Student: A lysine sits among aromatic side chains at this site on nucleoside-triphosphatase THEP1 from Natranaerobius thermophilus.

The target sequence is: MTESNILLTGKPGIGKTTVIKRTVELLSCSSTGFYTREIKRGDPRVGFEIISLQTGERLPLAHTDFTTAEDRVGKYGVKAENLLGFLKEINEAMTSNKPQCLVIDEIGKMEFFTPGFHETVDKAFQSSYPLLATIMKKSHKFCDYLKNRGDTDVIEVTENNRDDLPEKLAKRIEEQL

The starting minibinder, 74 residues long, is: MSKRERLIRLLEKMEKGELSKAYEFFEAYDLAYNLSRTERNGRAGRKLYNYFEKEGPDAKLSSERYEEIVRLLR

The predicted pose of the binder on its target:
């Protein structure tokens, strides 16, 4: 029971966010945090938005229309300020005494622009709350630090396991509470 | 607070031996990388990023290196 942090990796489009959402739906405890969704204009992906698990509030995080943004990943401009309120929700949850699961989808390049992101994530990993997160597969010093923690289980999502993971993860998370 | 200002604050703590949290190094590391890609702070960002790459999360910052980097960030 030393692995309270669950990090999901896997190739783009494999269903990491779906695994997160299905796991959360199975939990009897509260979940606090956010997940990401593609923004499409017809077939092509034009951006990403972040959605609060508690409120359903959604804001674009990255978009091809953000042409004047200083912060960029590939063709996407990043509005780092749009993630601030979601980090505040997680920080406030960590000061409560209520049983809950923290959710962070995704720990990756777009999110690293936001002031306080590294702090909020590191504190969440050190907390006693179960944490369910997705993390970019590419090597990065902060990501590698998280993946190498002794209290962290890194699970690659594949076509073979993605349908079974939500029930297994939900059971593990509730046993920690 | 600007990326430059946030980085200088973290570098000051690092020079004083006052970094106490793992995330502080990683924030400084990503700020250095992001600044290394800018025209205004590219030189300072690249010098610092290269240093952090070599030394890793246990990096120390001498007063001499601190003063050099801060001078370039101005």
């Amino acid at each position: 029971m030393t692995e309270s942090n669950i990090l999901l990796t896997g190739k783009p489009g494999i269903g990491k966010t779906t695994v997160i959402k299905r796991t959360v739906e199975l939990l009897s405890c509260s979940s606090t945090g956010f997940y990401t969704r593609e923004i499409k204009r017809g077939d092509p992906r034009v951006g990403f938005e972040i959605i609060s698990l508690q409120t359903g509030e959604r804001l674009p995080l990255a978009h091809t229309d953000f042409t004047t943004a200083e912060d960029r990943v590939g063709k996407y401009g990043v509005k780092a300020e749009n993630l601030l309120g979601f980090l505040k929700e997680i920080n406030e949850a960590m000061t409560s005494n209520k049983p809950q699961c923290l959710v962070i989808d995704e720990i990756g390049k777009m999110e690293f622009f936001t002031p306080g992101f590294h702090e909020t994530v590191d504190k969440a990993f050190q907390s006693s709350y179960p944490l369910l997160a997705t993390i970019m597969k590419k090597s990065h010093k902060f990501c590698d630090y998280l993946k190498n923690r002794g209290d962290t289980d890194v699970i690659e999502v594949t076509e073979n396991n993605r349908d079974d993971l939500p029930e297994k993860l939900a059971k593990r998370i509730e046993e920690q509470l | 607070m600007s990326k430059r200002e946030r980085l200088i604050r973290l570098l000051e703590k690092m020079e004083k031996g006052e970094l106490s949290k793992a995330y502080e190094f990683f924030e400084a590391y990503d700020l250095a990388y992001n600044l290394s890609r800018t025209e205004r702070n590219g030189r300072a960002g690249r010098k610092l990023y290269n240093y952090f790459e070599k030394e890793g999360p246990d990096a120390k910052l001498s007063s001499e290196r601190y003063e050099e980097i801060v001078r370039l960030l101005r």

How is each substitution judged?

Tutor: Every structure is predicted and every effect comes from comparing computed interfaces, so nothing here is measured.

Student: The binder's Tyr23 lies against the target's His118, Glu119 and Asp122, with a backbone hydrogen bond to Asp122. Does Y23H reduce predicted affinity?

Tutor: Yes, greatly. Histidine keeps those contacts, although the binder's Glu27 leaves His118. The smaller, more polar ring probably covers this patch less well. Tyr23 stays.

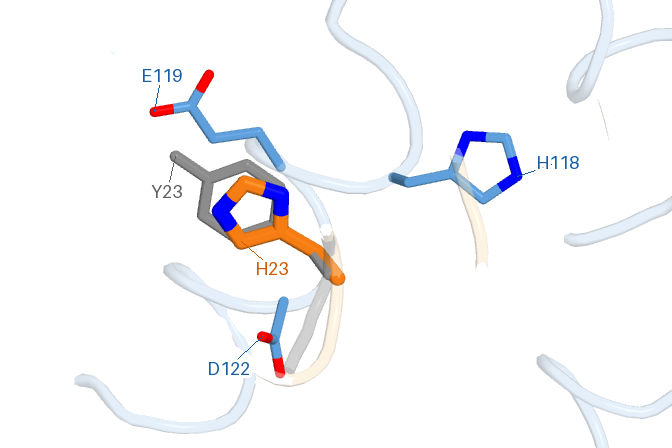
Y23H, with the old side chain gray, the new one orange, and target residues His118, Glu119 and Asp122 blue. The close-ups each come from a single predicted structure, whose polar contacts are dashed; the text goes by what most predictions agree on, which may be fewer bonds.

Student: The binder's Glu53, in helix 3, only grazes the target's Lys141. How does E53Q alter recognition?

Tutor: Predicted recognition is essentially unchanged. Glutamine also just grazes Lys141, suggesting the charge matters little in this setting. The starting design stands.

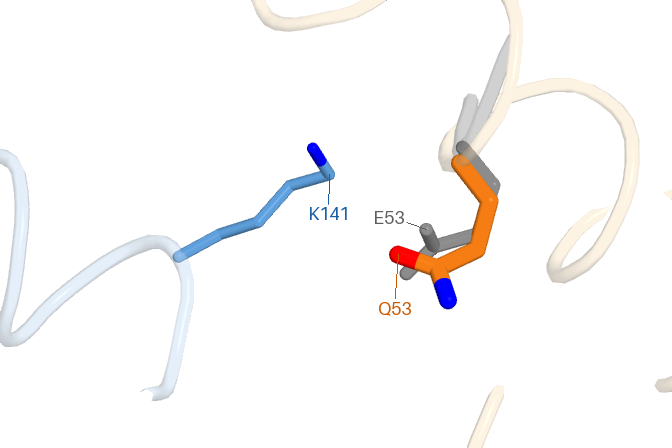
E53Q beside the target's Lys141.

Student: The binder's loop residue Glu55 has no lasting target contact. Is E55Q expected to keep, gain or lose binding?

Tutor: It is likely to gain slightly. Gln55 makes a backbone hydrogen bond to the target's Lys141, and the binder's Phe25 settles against that lysine, which may explain it. This becomes the best design so far.

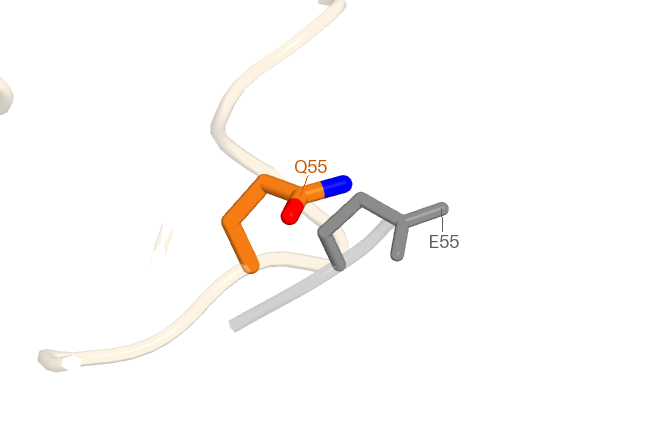
E55Q, with no target residue near enough to be drawn.

Student: The binder's Tyr29 also rests against Lys141. What does Y29D do to recognition?

Tutor: It looks essentially the same in the prediction. Asp29 forms a salt bridge with Lys141 and the binder's Phe52 gains a backbone hydrogen bond to it, but Phe25 and Gln55 let go. Gains and losses seem to cancel, and Tyr29 stays.

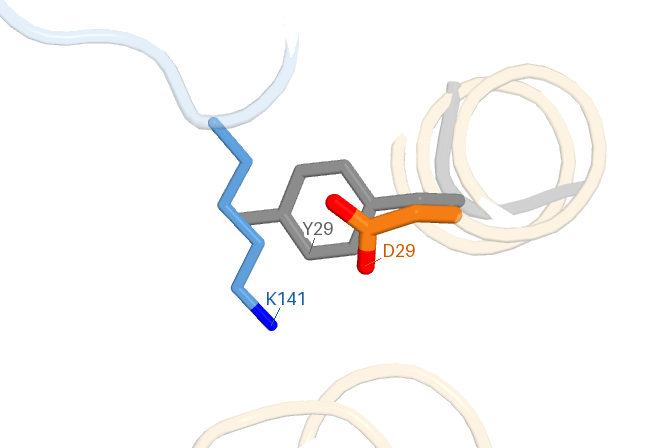
Y29D beside the target's Lys141.

Student: The binder's Asp30 touches the target's Phe112 and His118, and hydrogen-bonds to His118 and His140. Does D30H make a stronger partner than the best design so far?

Tutor: No, a weaker one is predicted. His30 touches the target's Phe112, Phe113 and His118 and bonds to the Phe112 backbone, but both bonds to the histidines disappear. A carboxylate probably bridges them better, so Asp30 stays.

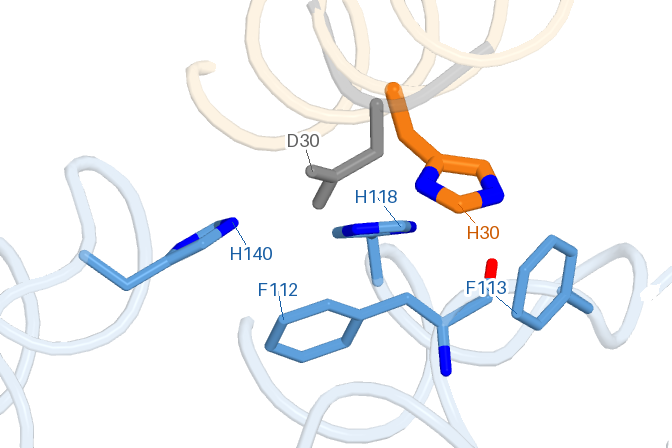
D30H with the target's Phe112, Phe113, His118 and His140.

Student: The binder's Arg6 touches the target's Pro115 in the starting design but has no stable contact now. Does R6V reduce affinity?

Tutor: No, predicted affinity holds. Val6 has no stable contact either, and new hydrogen bonds from the binder's Lys3 and Glu27 to the target's backbone bring no evident benefit. Arg6 is retained.

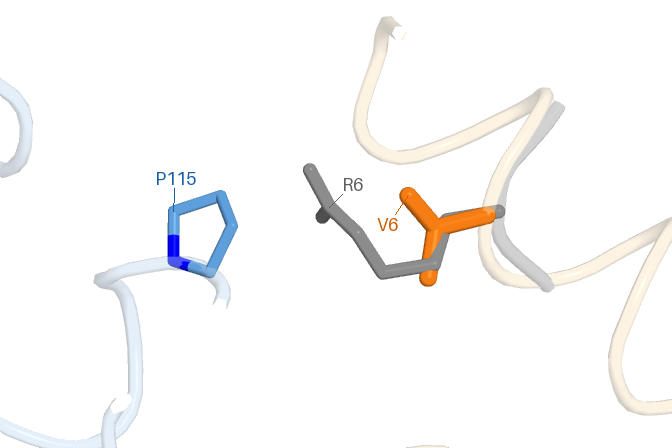
R6V near the target's Pro115.

Student: The binder's Phe26 nestles against the target's Lys141, Phe142 and Tyr145. How does F26L alter recognition?

Tutor: Modelled recognition worsens. Leucine reaches the same residues, but despite new contacts elsewhere, the binder's Phe25 and Gln55 lose Lys141, and Asp30 loses the target's Phe112. A flat ring probably seats helix 2 better on this aromatic patch. Leucine is dropped.

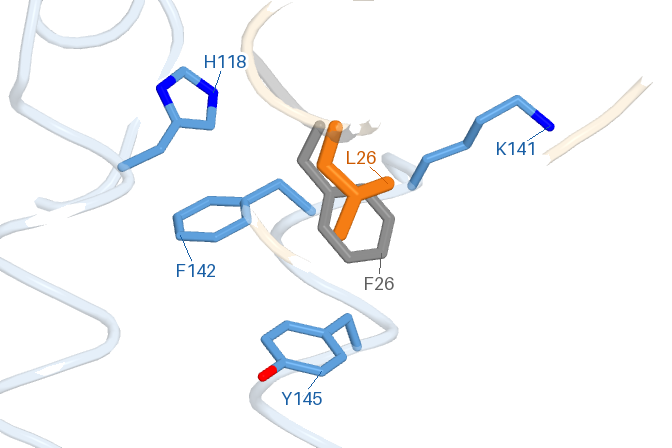
F26L with the target's His118, Lys141, Phe142 and Tyr145.

Student: The binder's Tyr33 makes no consistent target contact. Should Y33D keep, gain or lose binding?

Tutor: It is predicted to gain, and becomes the best design so far. Asp33 makes no consistent contact either, so direct contacts don't explain it. The binder's Arg37 now lies near the target's Lys109, and a negative charge might ease their repulsion.

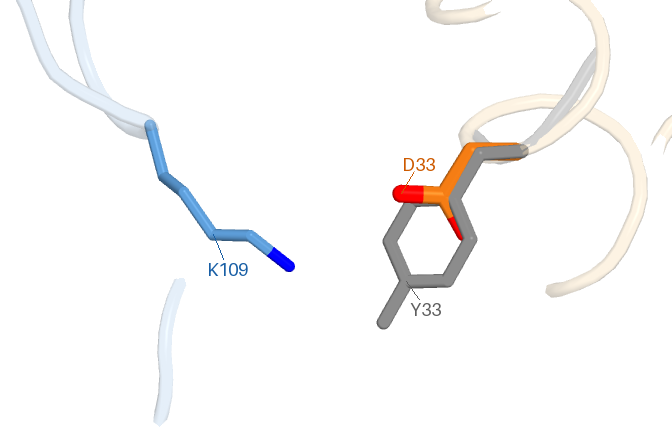
Y33D near the target's Lys109.

Student: The binder's Lys3 forms a salt bridge with the target's Asp71. What effect does K3H have on recognition?

Tutor: Computed recognition looks much the same. His3 touches Asp71 and hydrogen-bonds to it, while the binder's Asp33 pairs with the target's Lys109. One polar contact apparently serves as well as another here. Lys3 stays.

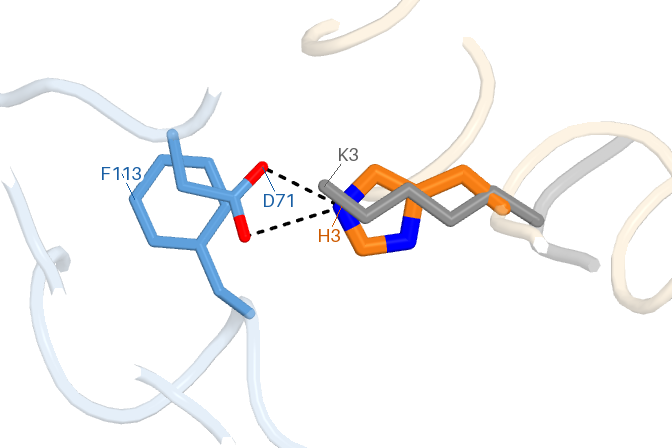
K3H with the target's Asp71 and Phe113.

Student: The binder's Phe26 still meets Lys141, Phe142 and Tyr145, and its Glu53 now has a backbone hydrogen bond to Lys141. Does F26Y/E53Q give the target a stronger partner?

Tutor: Yes, a stronger one is predicted, and both substitutions carry forward. Tyr26 and Gln53 keep the same contacts, which leaves the gain unexplained, and this round cannot credit either alone.

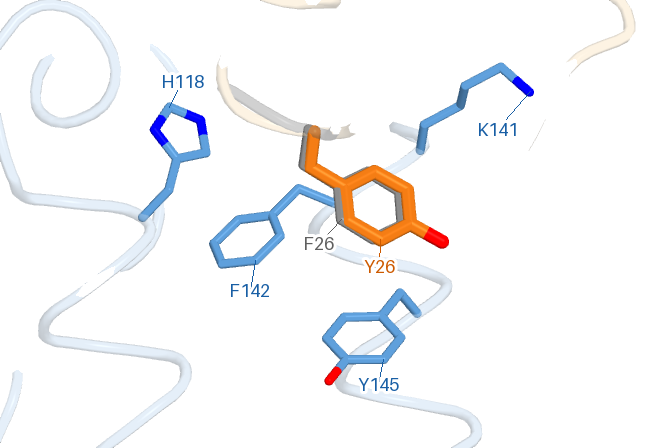
F26Y with the target's His118, Lys141, Phe142 and Tyr145.

Student: The binder's Asp30 still bridges the target's His118 and His140 and leans on Phe112. Does D30S reduce affinity?

Tutor: Yes, predicted affinity falls slightly. Serine keeps both hydrogen bonds but no longer fits snugly against Phe112 and His118, and the binder's Tyr23 loses a hydrogen bond to the target's Glu119. Aspartate's size and charge probably add something, and it stays.

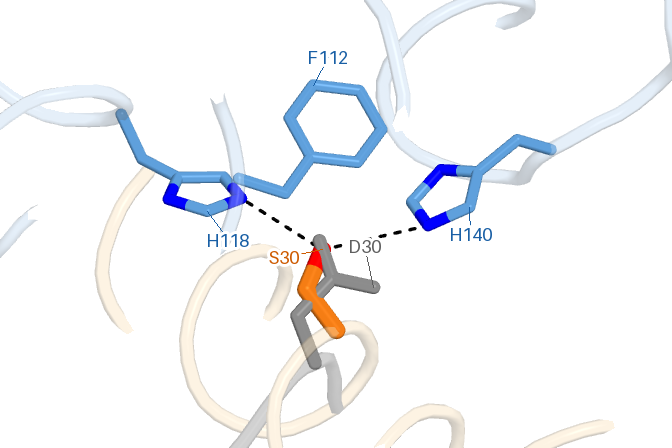
D30S with the target's Phe112, His118 and His140.

Student: The binder's Phe25 lies along the target's Lys141. How does F25E alter recognition?

Tutor: Predicted recognition worsens sharply. Despite its opposite charge, Glu25 finds no lasting contact, and the binder's Gln53 and Gln55 lose their backbone bonds to Lys141. The ring probably supports the lysine's hydrocarbon stem and the binder's nearby fold. Phe25 stays.

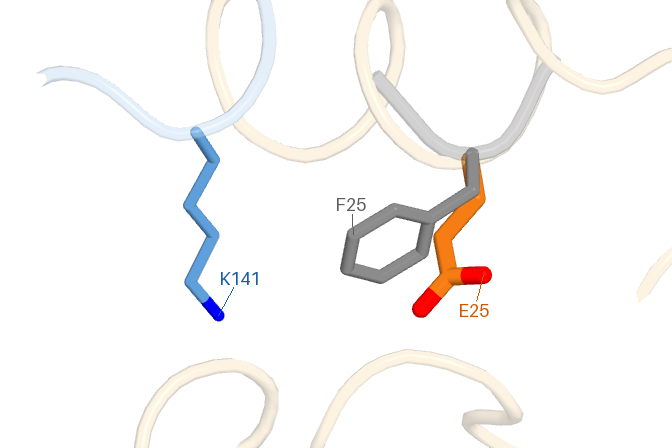
F25E beside the target's Lys141.

Student: The binder's Lys3 pairs with the target's Asp71, while its terminal Arg74 has no regular contact. Is K3A/R74Q expected to keep, gain or lose binding?

Tutor: It is likely to keep it. Neither new residue engages the target, and the binder's Arg6 returns to Pro115. The salt bridge seems dispensable, but the pair is not adopted.

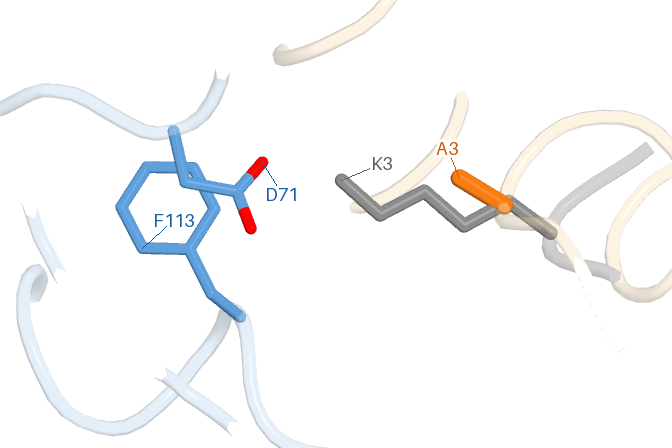
K3A with the target's Asp71 and Phe113.

Student: The binder's Ala22 touches the target's Tyr145, and Asp30 holds the two histidines. What does A22P/D30S do to recognition?

Tutor: Recognition is predicted to suffer, so neither is kept. Pro22 still touches Tyr145, and Ser30 again keeps the hydrogen bonds without the close fit. Since D30S alone costs only a little, proline probably adds a penalty, perhaps by constraining the backbone of helix 2.

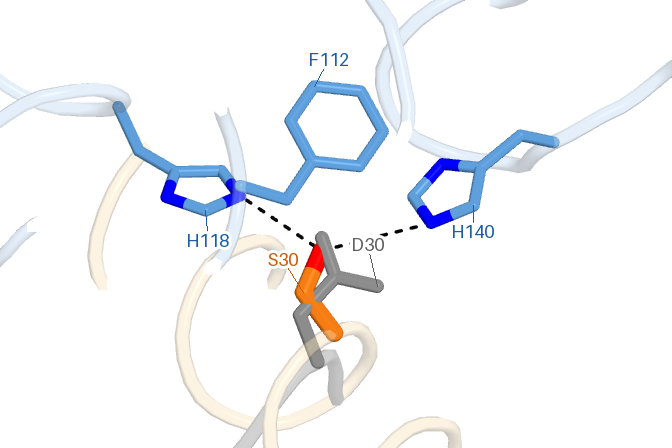
D30S, from A22P/D30S, with the target's Phe112, His118 and His140.

Student: The binder's Tyr26 sits against the target's Lys141, Phe142 and Tyr145. Does reverting it, Y26F, make a stronger partner?

Tutor: No, an equivalent one is predicted, and Tyr26 stays. Phenylalanine keeps those contacts, so the hydroxyl seems to matter little. That points toward E53Q in the earlier paired gain, though its neutral result in the starting design suggests any benefit depends on the intervening substitutions.

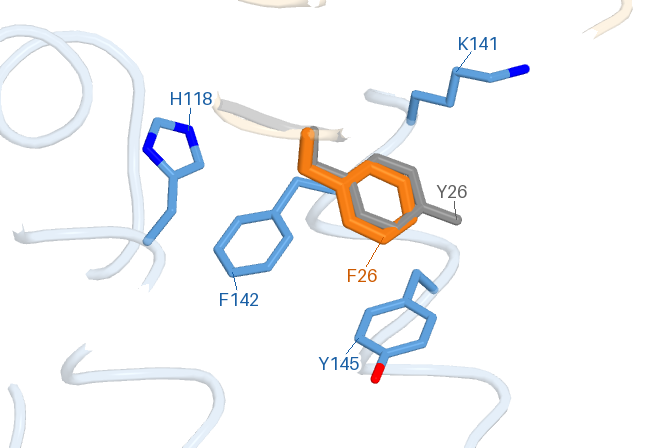
Y26F with the target's His118, Lys141, Phe142 and Tyr145.

Student: With the binder's Lys3 on the target's Asp71 and its Asp30 on the histidines, does K3L/D30Y reduce affinity?

Tutor: Yes, the predicted loss is large, and both are discarded. The binder's placement becomes too uncertain to read contacts from. Position 3 tolerates histidine and alanine, so crowding by Tyr30 is the likelier cause, though neither substitution is isolated.

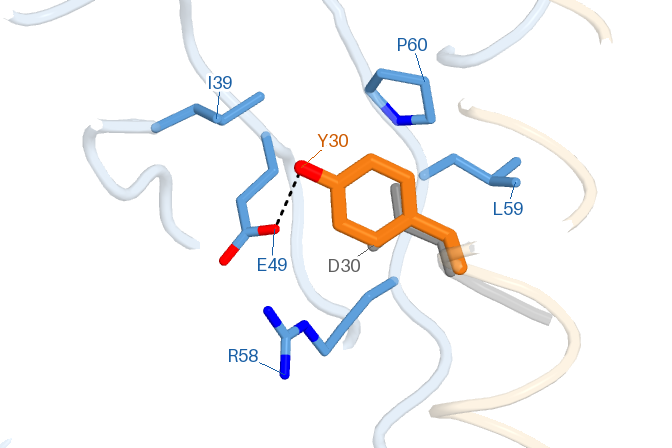
D30Y, with the old binder overlaid on the new pose and the target's Ile39, Glu49, Arg58, Leu59 and Pro60 drawn.

Student: The binder's Phe52 only brushes the target's Lys141, while Asp30 spans the histidines. Should D30S/F52L keep, gain or lose binding?

Tutor: It is expected to lose binding, and is not kept. Ser30 bonds to both histidines, and Leu52 still only brushes Lys141. The loss exceeds that of D30S alone, so Phe52 may help indirectly, perhaps by bracing the binder's helices.

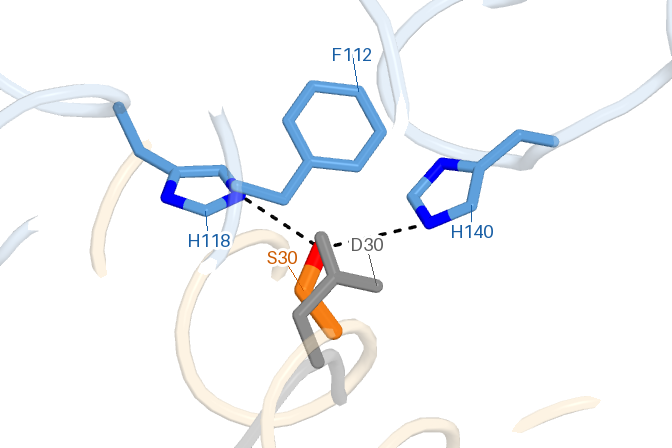
D30S, from D30S/F52L, with the target's Phe112, His118 and His140.

Student: Which design comes out best overall?

Tutor: The one carrying F26Y/Y33D/E53Q/E55Q, predicted to bind far better than the start, with a confidently modelled interface.

Its sequence is: MSKRERLIRLLEKMEKGELSKAYEFYEAYDLADNLSRTERNGRAGRKLYNYFQKQGPDAKLSSERYEEIVRLLR

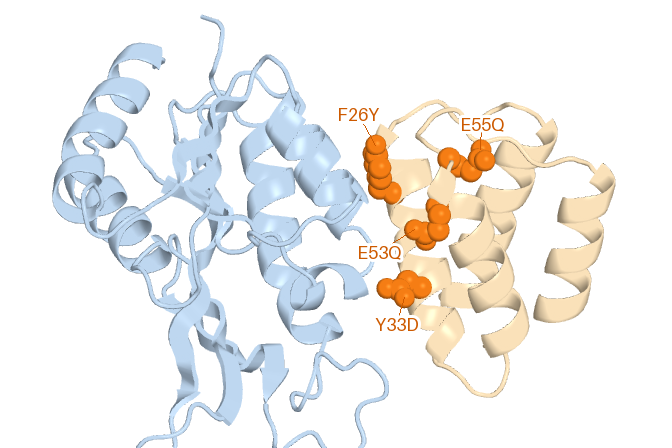
The final complex, with the target pale blue, the binder pale orange and the side chains of F26Y/Y33D/E53Q/E55Q as orange spheres.

Student: So what does this target want from a binder?

Tutor: The predictions favor an interface carried by the binder's helix 2. They prefer tyrosine at 23 over the target's His118, Glu119 and Asp122, phenylalanine or tyrosine at 26 against Lys141, Phe142 and Tyr145, and a compact aspartate at 30 bridging His118 and His140. The target's Lys141 seems best held by Phe25 and backbone hydrogen bonds from glutamines at 53 and 55. Aspartate is also favored over tyrosine at 33, near the target's Lys109.

Binder positions 3, 6, 29 and 74 tolerate the substitutions tried. The predictions argue against histidine at 23, glutamate at 25, leucine at 26 and rings at 30, and less directly against proline at 22 and leucine at 52. On this surface, they favor aromatic fit and well-placed hydrogen bonds over simply adding salt bridges.